# Reshaping a minibinder against a DUF2383 domain-containing protein

The binder covers a largely helical surface of a DUF2383 domain-containing protein from Bacillota. Methionine, tryptophan and isoleucine side chains form a nonpolar strip there, bordered by positively charged arginine and lysine. The binder, 63 residues long, lays two helices along this strip.

Target sequence: MAHTDTVELLRECDAGTKMAVASIAEVLDKVHDAKLKNLLTESKEQHEKLGNAAHSQLKTLGSNEKDPSRIAKSMSWMKTNWKLGMNDTDGTVADLMTDGCNMGVKSLNKYLNQYGGADNTAKGICKELIFAEDHLRMDLREYL

Starting binder sequence: NRRRRRRYYIEVFLRHVAEFLEIVLEVIEERDDDDEDVEEEIRAAEEFLAEIIEEFLEFLRRQ

Backbone model:
Amino acid sequence: MAHTDTVELLRECDAGTKMAVASIAEVLDKVHDAKLKNLLTESKEQHEKLGNAAHSQLKTLGSNEKDPSRIAKSMSWMKTNWKLGMNDTDGTVADLMTDGCNMGVKSLNKYLNQYGGADNTAKGICKELIFAEDHLRMDLREYL
Amino acid sequence: NRRRRRRYYIEVFLRHVAEFLEIVLEVIEERDDDDEDVEEEIRAAEEFLAEIIEEFLEFLRRQ
Repeated sequence: MAHTDTVELLRECDAGTKMAVASIAEVLDKVHDAKLKNLLTESKEQHEKLGNAAHSQLKTLGSNEKDPSRIAKSMSWMKTNWKLGMNDTDGTVADLMTDGCNMGVKSLNKYLNQYGGADNTAKGICKELIFAEDHLRMDLREYL
Repeated sequence: NRRRRRRYYIEVFLRHVAEFLEIVLEVIEERDDDDEDVEEEIRAAEEFLAEIIEEFLEFLRRQ
């Protein structure tokens, strides 16, 4: 049903933005290059904006938010504490963030296809999020 | 002492890997049939674990 698809797509977008915001926040204090820190900060703000949009729509529909998965949260912790701890460089930050962007783009496109009955507002939020992930990935390339 | 430092790193790393694996096992036991997103997440966790173990071994060689 189109309502069900709308809710499920928004829940996945909400979870994705929460994960992205948390992941960026975990590494910001460890970034050395000011330009890299600025573009991660801008991306975090973009994800917060899109997450707020998804949250607002879910609230209107009387539905609950979705938290990021336990595996995703645990992997992020391990990456920050071990990978970044063992090699504290902006290259490592870029590598970790690029991995996150690739996973996000893949997942969001799968959801967009899976929940094809979703309304245009939900699909719009999802497409903007895919664009934001692709944009960040391209900006990270010079730091790899 | 280099030997004590390396043993300490190994003990802590293995503890965190075990904690991570406990989470992965819980997800495997709780998953729904046909949840491709969960299956892909499990594969990503396996790939990550293999990668971080290799990186940790290299880190130990430099210690």

At one end, binder Glu26 and Glu30 form salt bridges with target Arg70. In the middle, binder Phe20 and Phe48 meet target Met75, and at the other end several binder side chains gather around target Trp82.

All structures and binding changes are a model's predictions for each variant, not measurements. Each mutant is compared with the parent, the best design so far, and its replacements are carried forward only if it becomes the new parent.

## 1. I23L and A44L

The predicted affinity with I23L and A44L is essentially unaltered. On the binder's first helix, Leu23 keeps isoleucine's contact with target Arg70 but loses Ile71, as does binder Val24. On the second helix, Leu44 only grazes target Met75, as alanine does, so its extra bulk adds little packing.

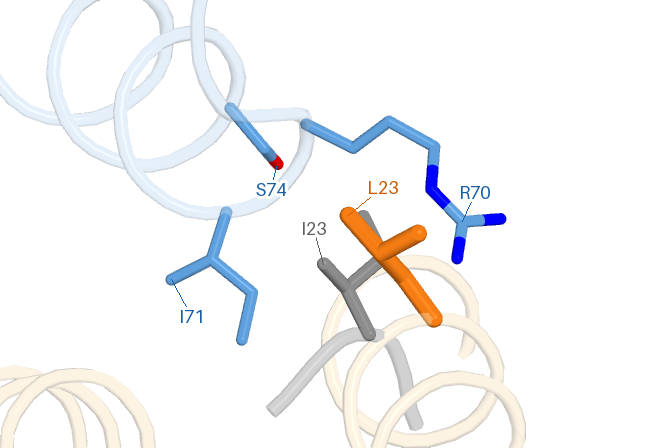
I23L beside target Arg70, Ile71 and Ser74, with the old side chain gray, the new one orange and target residues blue. Here and below, any dashes link polar atoms that lie close in one sampled model; only those that persist from model to model count as bonds in the text.

## 2. F20Q, E40W and E55W

Under F20Q, E40W and E55W, predicted affinity goes down sharply. In the parent, Phe20 rests against target Ser74 and Met75, Glu40 pairs with target Lys106 and Lys110, and Glu55 with target Lys83. The mutant cannot be placed reliably; lost aromatic packing and lost charge pairing are both plausible causes.

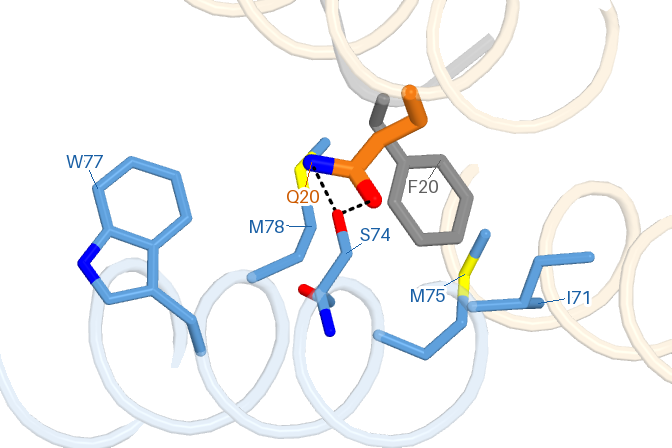
F20Q beside target Ile71, Ser74, Met75, Trp77 and Met78.

## 3. F13Y and F59A

Following F13Y and F59A, the modelled complex shows greatly impaired binding. The parent's Phe13 contacts target Trp82, and its Phe59 target Met86. Adding a hydroxyl to one ring and removing the other may disrupt this nonpolar cluster, but no dependable structure emerges to show how.

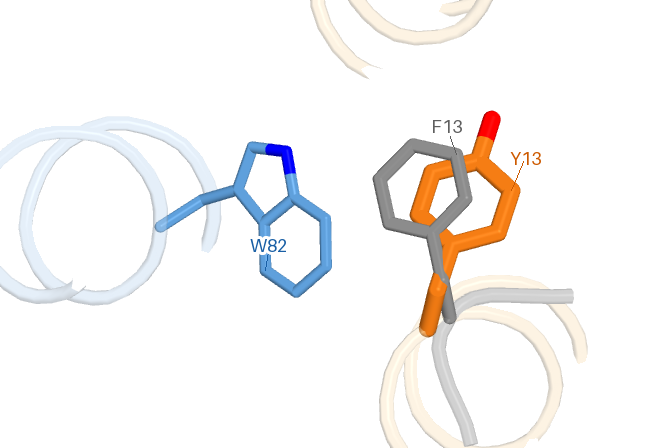
F13Y beside target Trp82.

## 4. F13Y, E30Q and D37F

With F13Y, E30Q and D37F, computed binding deteriorates relative to the parent. Replacing binder Asp37 removes a like charge near target Glu12, while Gln30 lacks the charge that pairs with target Arg70. The mutant's placement is uncertain, although the recurrence of F13Y makes that replacement a suspect.

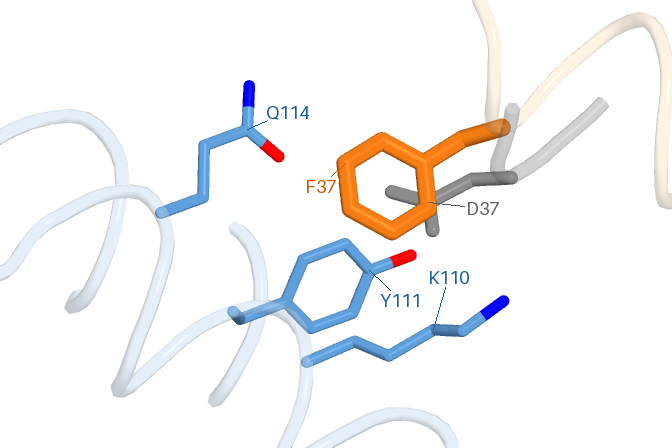
D37F beside target Lys110, Tyr111 and Gln114.

## 5. V12T and H16L

Should the binder carry V12T and H16L, its affinity is expected to rise, and this mutant becomes the parent. Binder His16 lies against target Trp77 and Met78 and hydrogen-bonds to Trp82; Leu16 gives up that bond but packs against all three and Asn81. Binder Phe13 and Val17 now reach target Met78, and Glu19 reaches target Trp77.

Thr12 loses valine's contact with target Trp82, and binder Glu51 its salt bridge to target Lys83. Better nonpolar packing around Leu16 probably outweighs these losses, though neither replacement is tested alone.

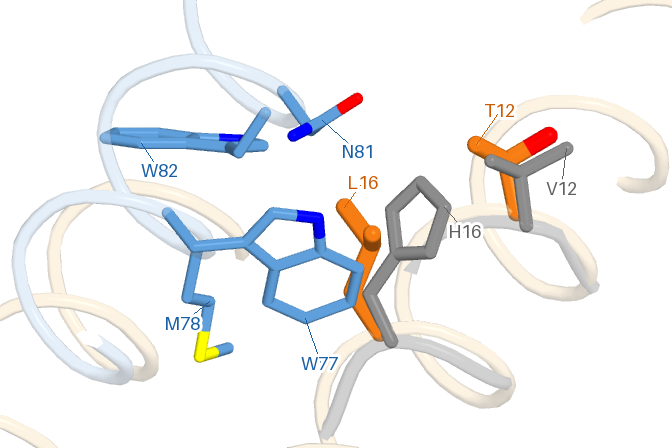
H16L and V12T beside target Trp77, Met78, Asn81 and Trp82, with the old binder laid onto the new pose.

## 6. E30W and E55N

The predicted affinity with E30W and E55N is compromised. The parent's Glu30 pairs with target Arg70 and its Glu55 lies against target Trp82, whereas neither new side chain holds a lasting contact. Binder Val27 also loses target Arg70, and Phe48 loses target Lys79, suggesting a general loosening.

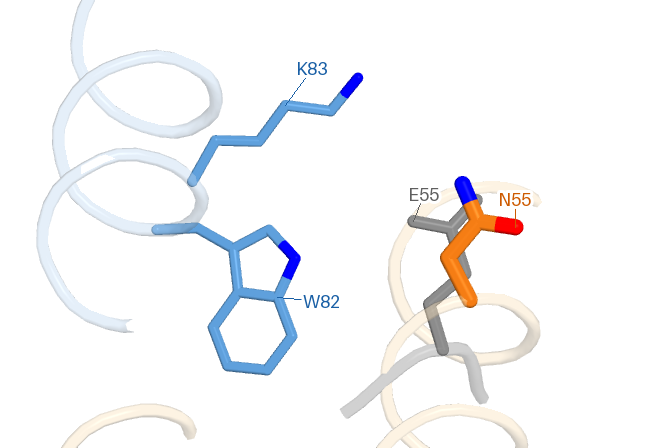
E55N beside target Trp82 and Lys83.

## 7. I53V and F56A

Under I53V and F56A, predicted affinity goes up, and both second-helix replacements pass into the parent. Binder position 53 has no regular target contact before or after, while Ala56 still touches target Trp82. A smaller side chain may give the tryptophan more room, but the contacts alone do not explain the gain.

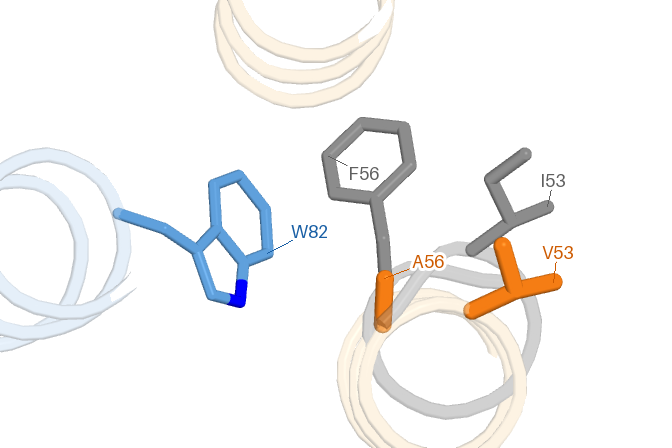
F56A and I53V, shown with target Trp82.

## 8. F13Y and L16W

Following F13Y and L16W, the modelled complex shows severely impaired binding. Binder Trp16 touches the same target residues as leucine, but Tyr13 keeps only target Trp82 and loses Met78. Binder Val17, Glu19 and Ile23 lose target Met78, Trp77 and Ser74, respectively. Despite new contacts with target Ile71 and Trp82, the larger side chains may be displacing the first helix.

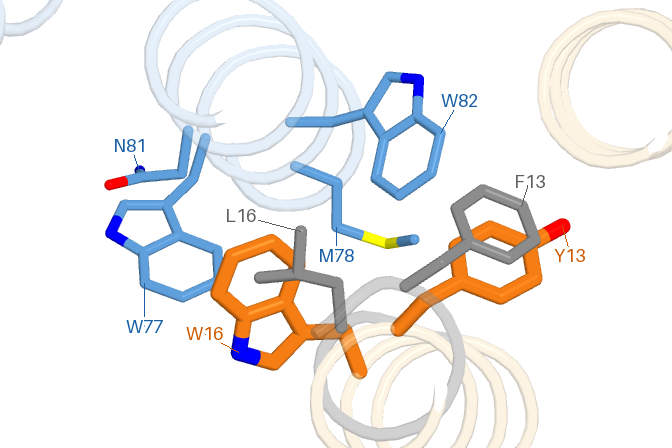
L16W and F13Y beside target Trp77, Met78, Asn81 and Trp82.

## 9. E19K and E26Q

With E19K and E26Q, computed binding persists about unchanged. Binder Lys19 lies against target Trp77 as glutamate does, suggesting that the aliphatic stem matters more than the charge. Gln26 gives up the salt bridge to target Arg70, which therefore appears dispensable.

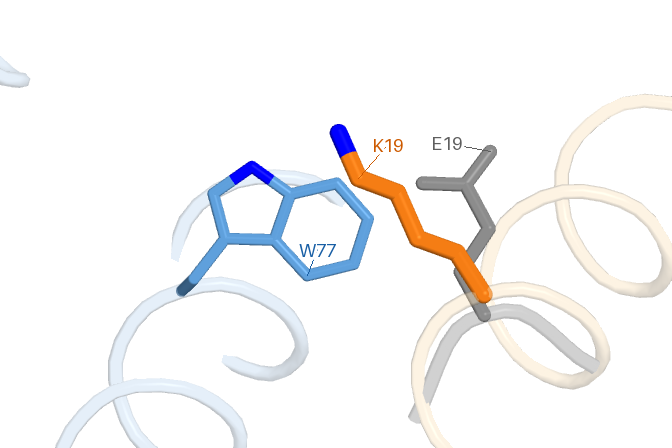
E19K beside target Trp77.

## 10. I23W, V27L and A44G

Should the binder carry I23W, V27L and A44G, its affinity is expected to fall steeply. The parent's Ile23 meets target Arg70 and Ser74, and its Val27 meets Arg70 and Ile71. Larger residues may crowd this patch, and glycine may destabilize the second helix, but the mutant has no trustworthy pose to distinguish these explanations.

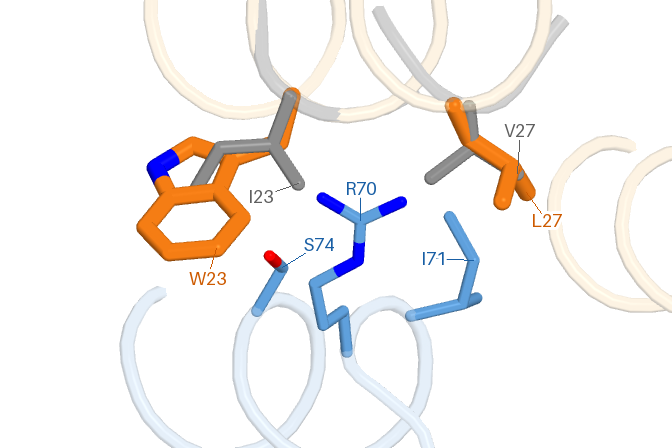
I23W and V27L beside target Arg70, Ile71 and Ser74.

## 11. I23T, D33P and I52A

The predicted affinity with I23T, D33P and I52A is effectively unaltered. Binder Thr23, β-branched like isoleucine, retains target Arg70 and Ser74, while loop position 33 stays out of the interface. Ala52 loses target Trp82 and only brushes Met78, which binder Leu16 and Val17 also release. The contacts do not explain why these losses cost so little.

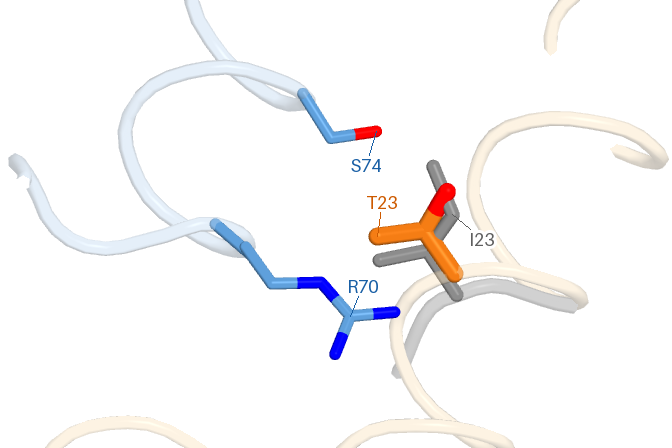
I23T beside target Arg70 and Ser74.

## 12. F20N, I23M and E26D

Under F20N, I23M and E26D, predicted affinity goes down markedly, and no reliable complex is obtained. Binder positions 23 and 26 both adjoin target Arg70 in the parent, while Phe20 covers target Ser74, Met75 and Met78. As in mutant 2, an amide replaces this ring and probably suits the methionines poorly, though the accompanying replacements may contribute.

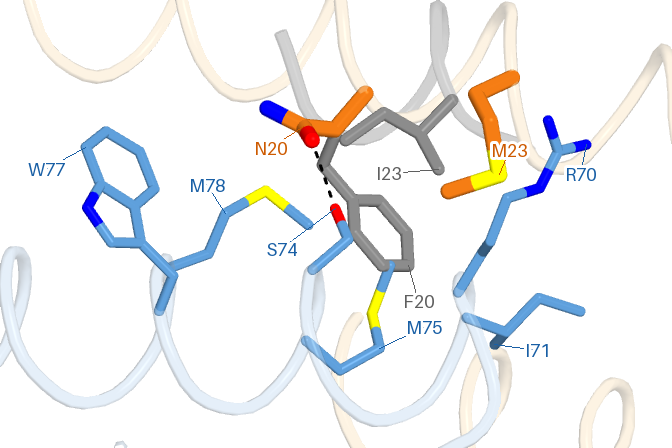
I23M and F20N beside target Arg70, Ile71, Ser74, Met75, Trp77 and Met78.

## 13. I23N, A44F and F48L

Following I23N, A44F and F48L, the modelled complex shows much weaker binding. Binder Phe48 spans target Met75, Met78 and Lys79, whereas Leu48 reaches only Met75. Asn23 hydrogen-bonds to target Ser74 but leaves Arg70, and Phe44 finds target Met103. Contacts also shift farther away, with binder Phe59 losing target Trp82, so redistributing bulk may seat the helices less well.

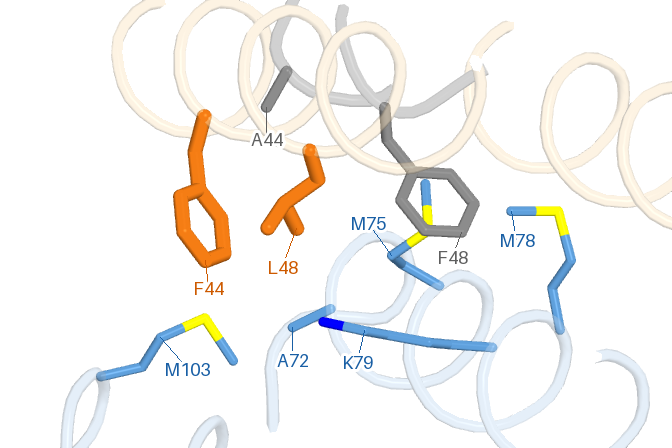
F48L and A44F beside target Ala72, Met75, Met78, Lys79 and Met103.

## 14. V17A, E30D and A44V

With V17A, E30D and A44V, computed binding stays close to the parent's. Binder Ala17 scarcely reaches target Met78, the shorter Asp30 loses the salt bridge to target Arg70, and Val27 also leaves that arginine. Val44 gains packing against target Met75, which may compensate.

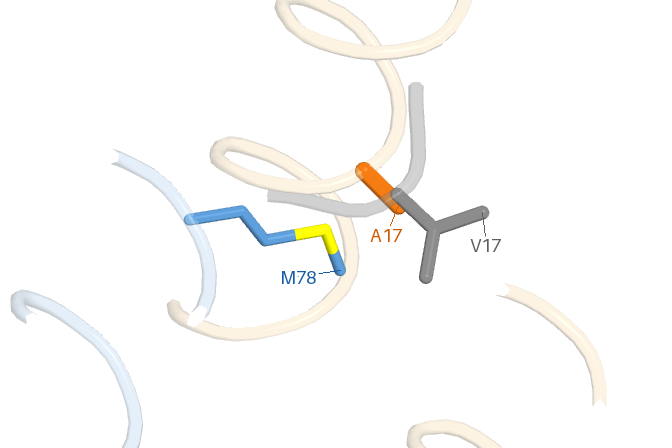
V17A beside target Met78.

## 15. L16I and I52V

Should the binder carry L16I and I52V, its affinity is expected to fall. Binder Ile16 keeps leucine's partners, while Val52 retains target Met78 but loses Trp82. Since mutant 11 tolerates alanine at position 52, the likelier cause is a poorer fit of β-branched isoleucine at position 16.

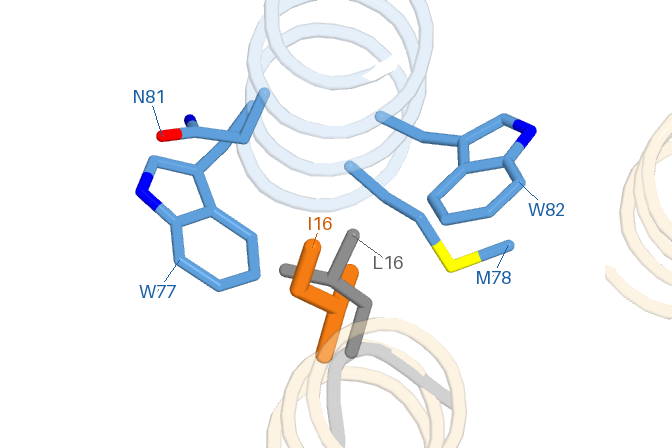
L16I beside target Trp77, Met78, Asn81 and Trp82.

## 16. R7L, T12L and D34G

The predicted affinity with R7L, T12L and D34G is improved, making this mutant the parent. Unlike threonine, binder Leu12 packs against target Trp82, offering a longer nonpolar side chain to the indole ring. This plausibly explains the gain, although binder positions 7 and 34, which lack stable target contacts before and after, could act indirectly.

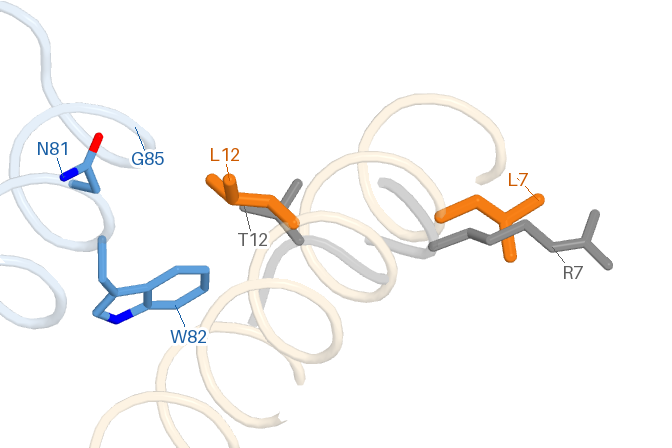
T12L and R7L, shown with target Asn81, Trp82 and Gly85.

## 17. I23T, I42V and L57I

Under I23T, I42V and L57I, predicted affinity holds steady. Binder Thr23 again preserves the contacts with target Arg70 and Ser74. The conservative second-helix replacements are peripheral: position 42 still only skims target Ile71, and position 57 remains outside the interface.

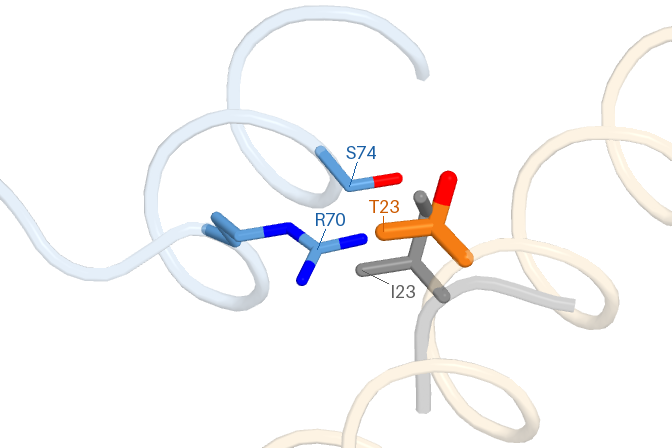
I23T beside target Arg70 and Ser74.

## 18. I23T and E46V

Following I23T and E46V, the modelled complex shows essentially unchanged binding. Binder Thr23 keeps target Arg70 and Ser74, and neither residue at position 46 engages the target consistently. Binder Glu41 loses its packing against target Ile71 without evident cost.

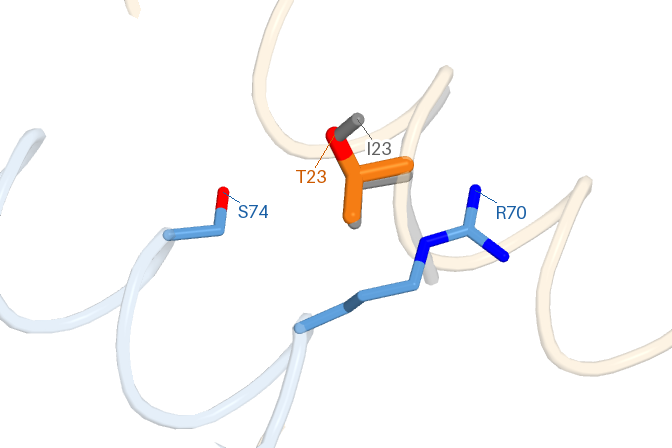
I23T, shown with target Arg70 and Ser74.

## 19. L16V, I42V and I52L

With L16V, I42V and I52L, computed binding deteriorates. Binder Val16 retains target Trp77 and Met78 but loses Asn81 and Trp82, while positions 42 and 52 keep their contacts. Target Met78 gains binder Leu49 but loses Phe13 and Val17. Because mutant 17 tolerates I42V and Leu52 keeps its partners, valine's short reach at position 16 is the likeliest cause.

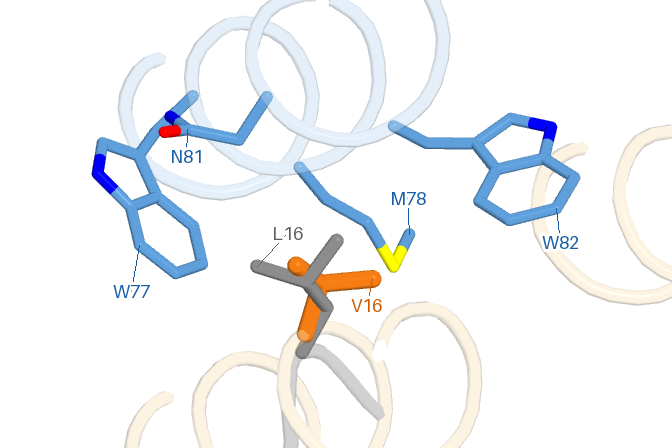
L16V beside target Trp77, Met78, Asn81 and Trp82.

## What the target favors

The best design is mutant 16, which carries R7L, V12L, H16L, D34G, I53V and F56A relative to the start. It is predicted to bind far better than the starting binder, with a confidently modelled interface.

Final binder sequence: NRRRRRLYYIELFLRLVAEFLEIVLEVIEERDDGDEDVEEEIRAAEEFLAEIVEEALEFLRRQ

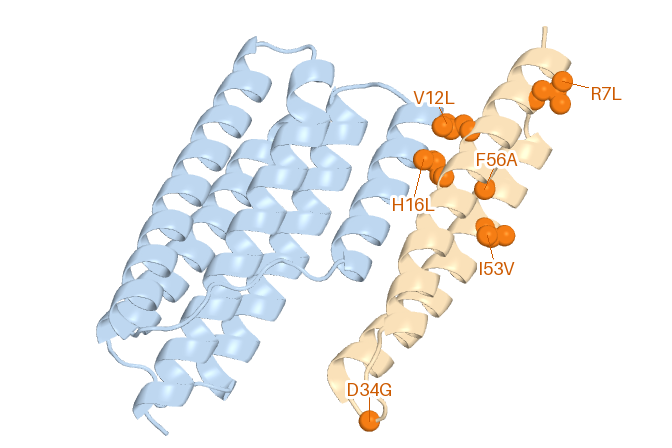
The final complex, with the target pale blue, the binder pale orange and side chains that differ from the start as orange spheres.

Every mutant combines replacements, so preferences at single positions are inferences. The predictions chiefly favor well-fitted nonpolar packing over target Met75, Trp77, Met78 and Trp82. On the binder, this means leucine at positions 12 and 16, phenylalanine retained at 13, 20, 48 and 59, and a residue as small as alanine at 56. Near target Arg70, they favor keeping binder Val27, with isoleucine or threonine at 23. Binder Glu30 and Glu55 complement target Arg70 and Lys83, although individual salt bridges to Arg70 appear expendable.

The predictions disfavor designs with tryptophan or β-branched residues at binder position 16, tyrosine at 13, or polar amides at 20. They also argue for caution with bulky residues at 23, glycine or phenylalanine at 44, and loss of the aromatic ring at 48.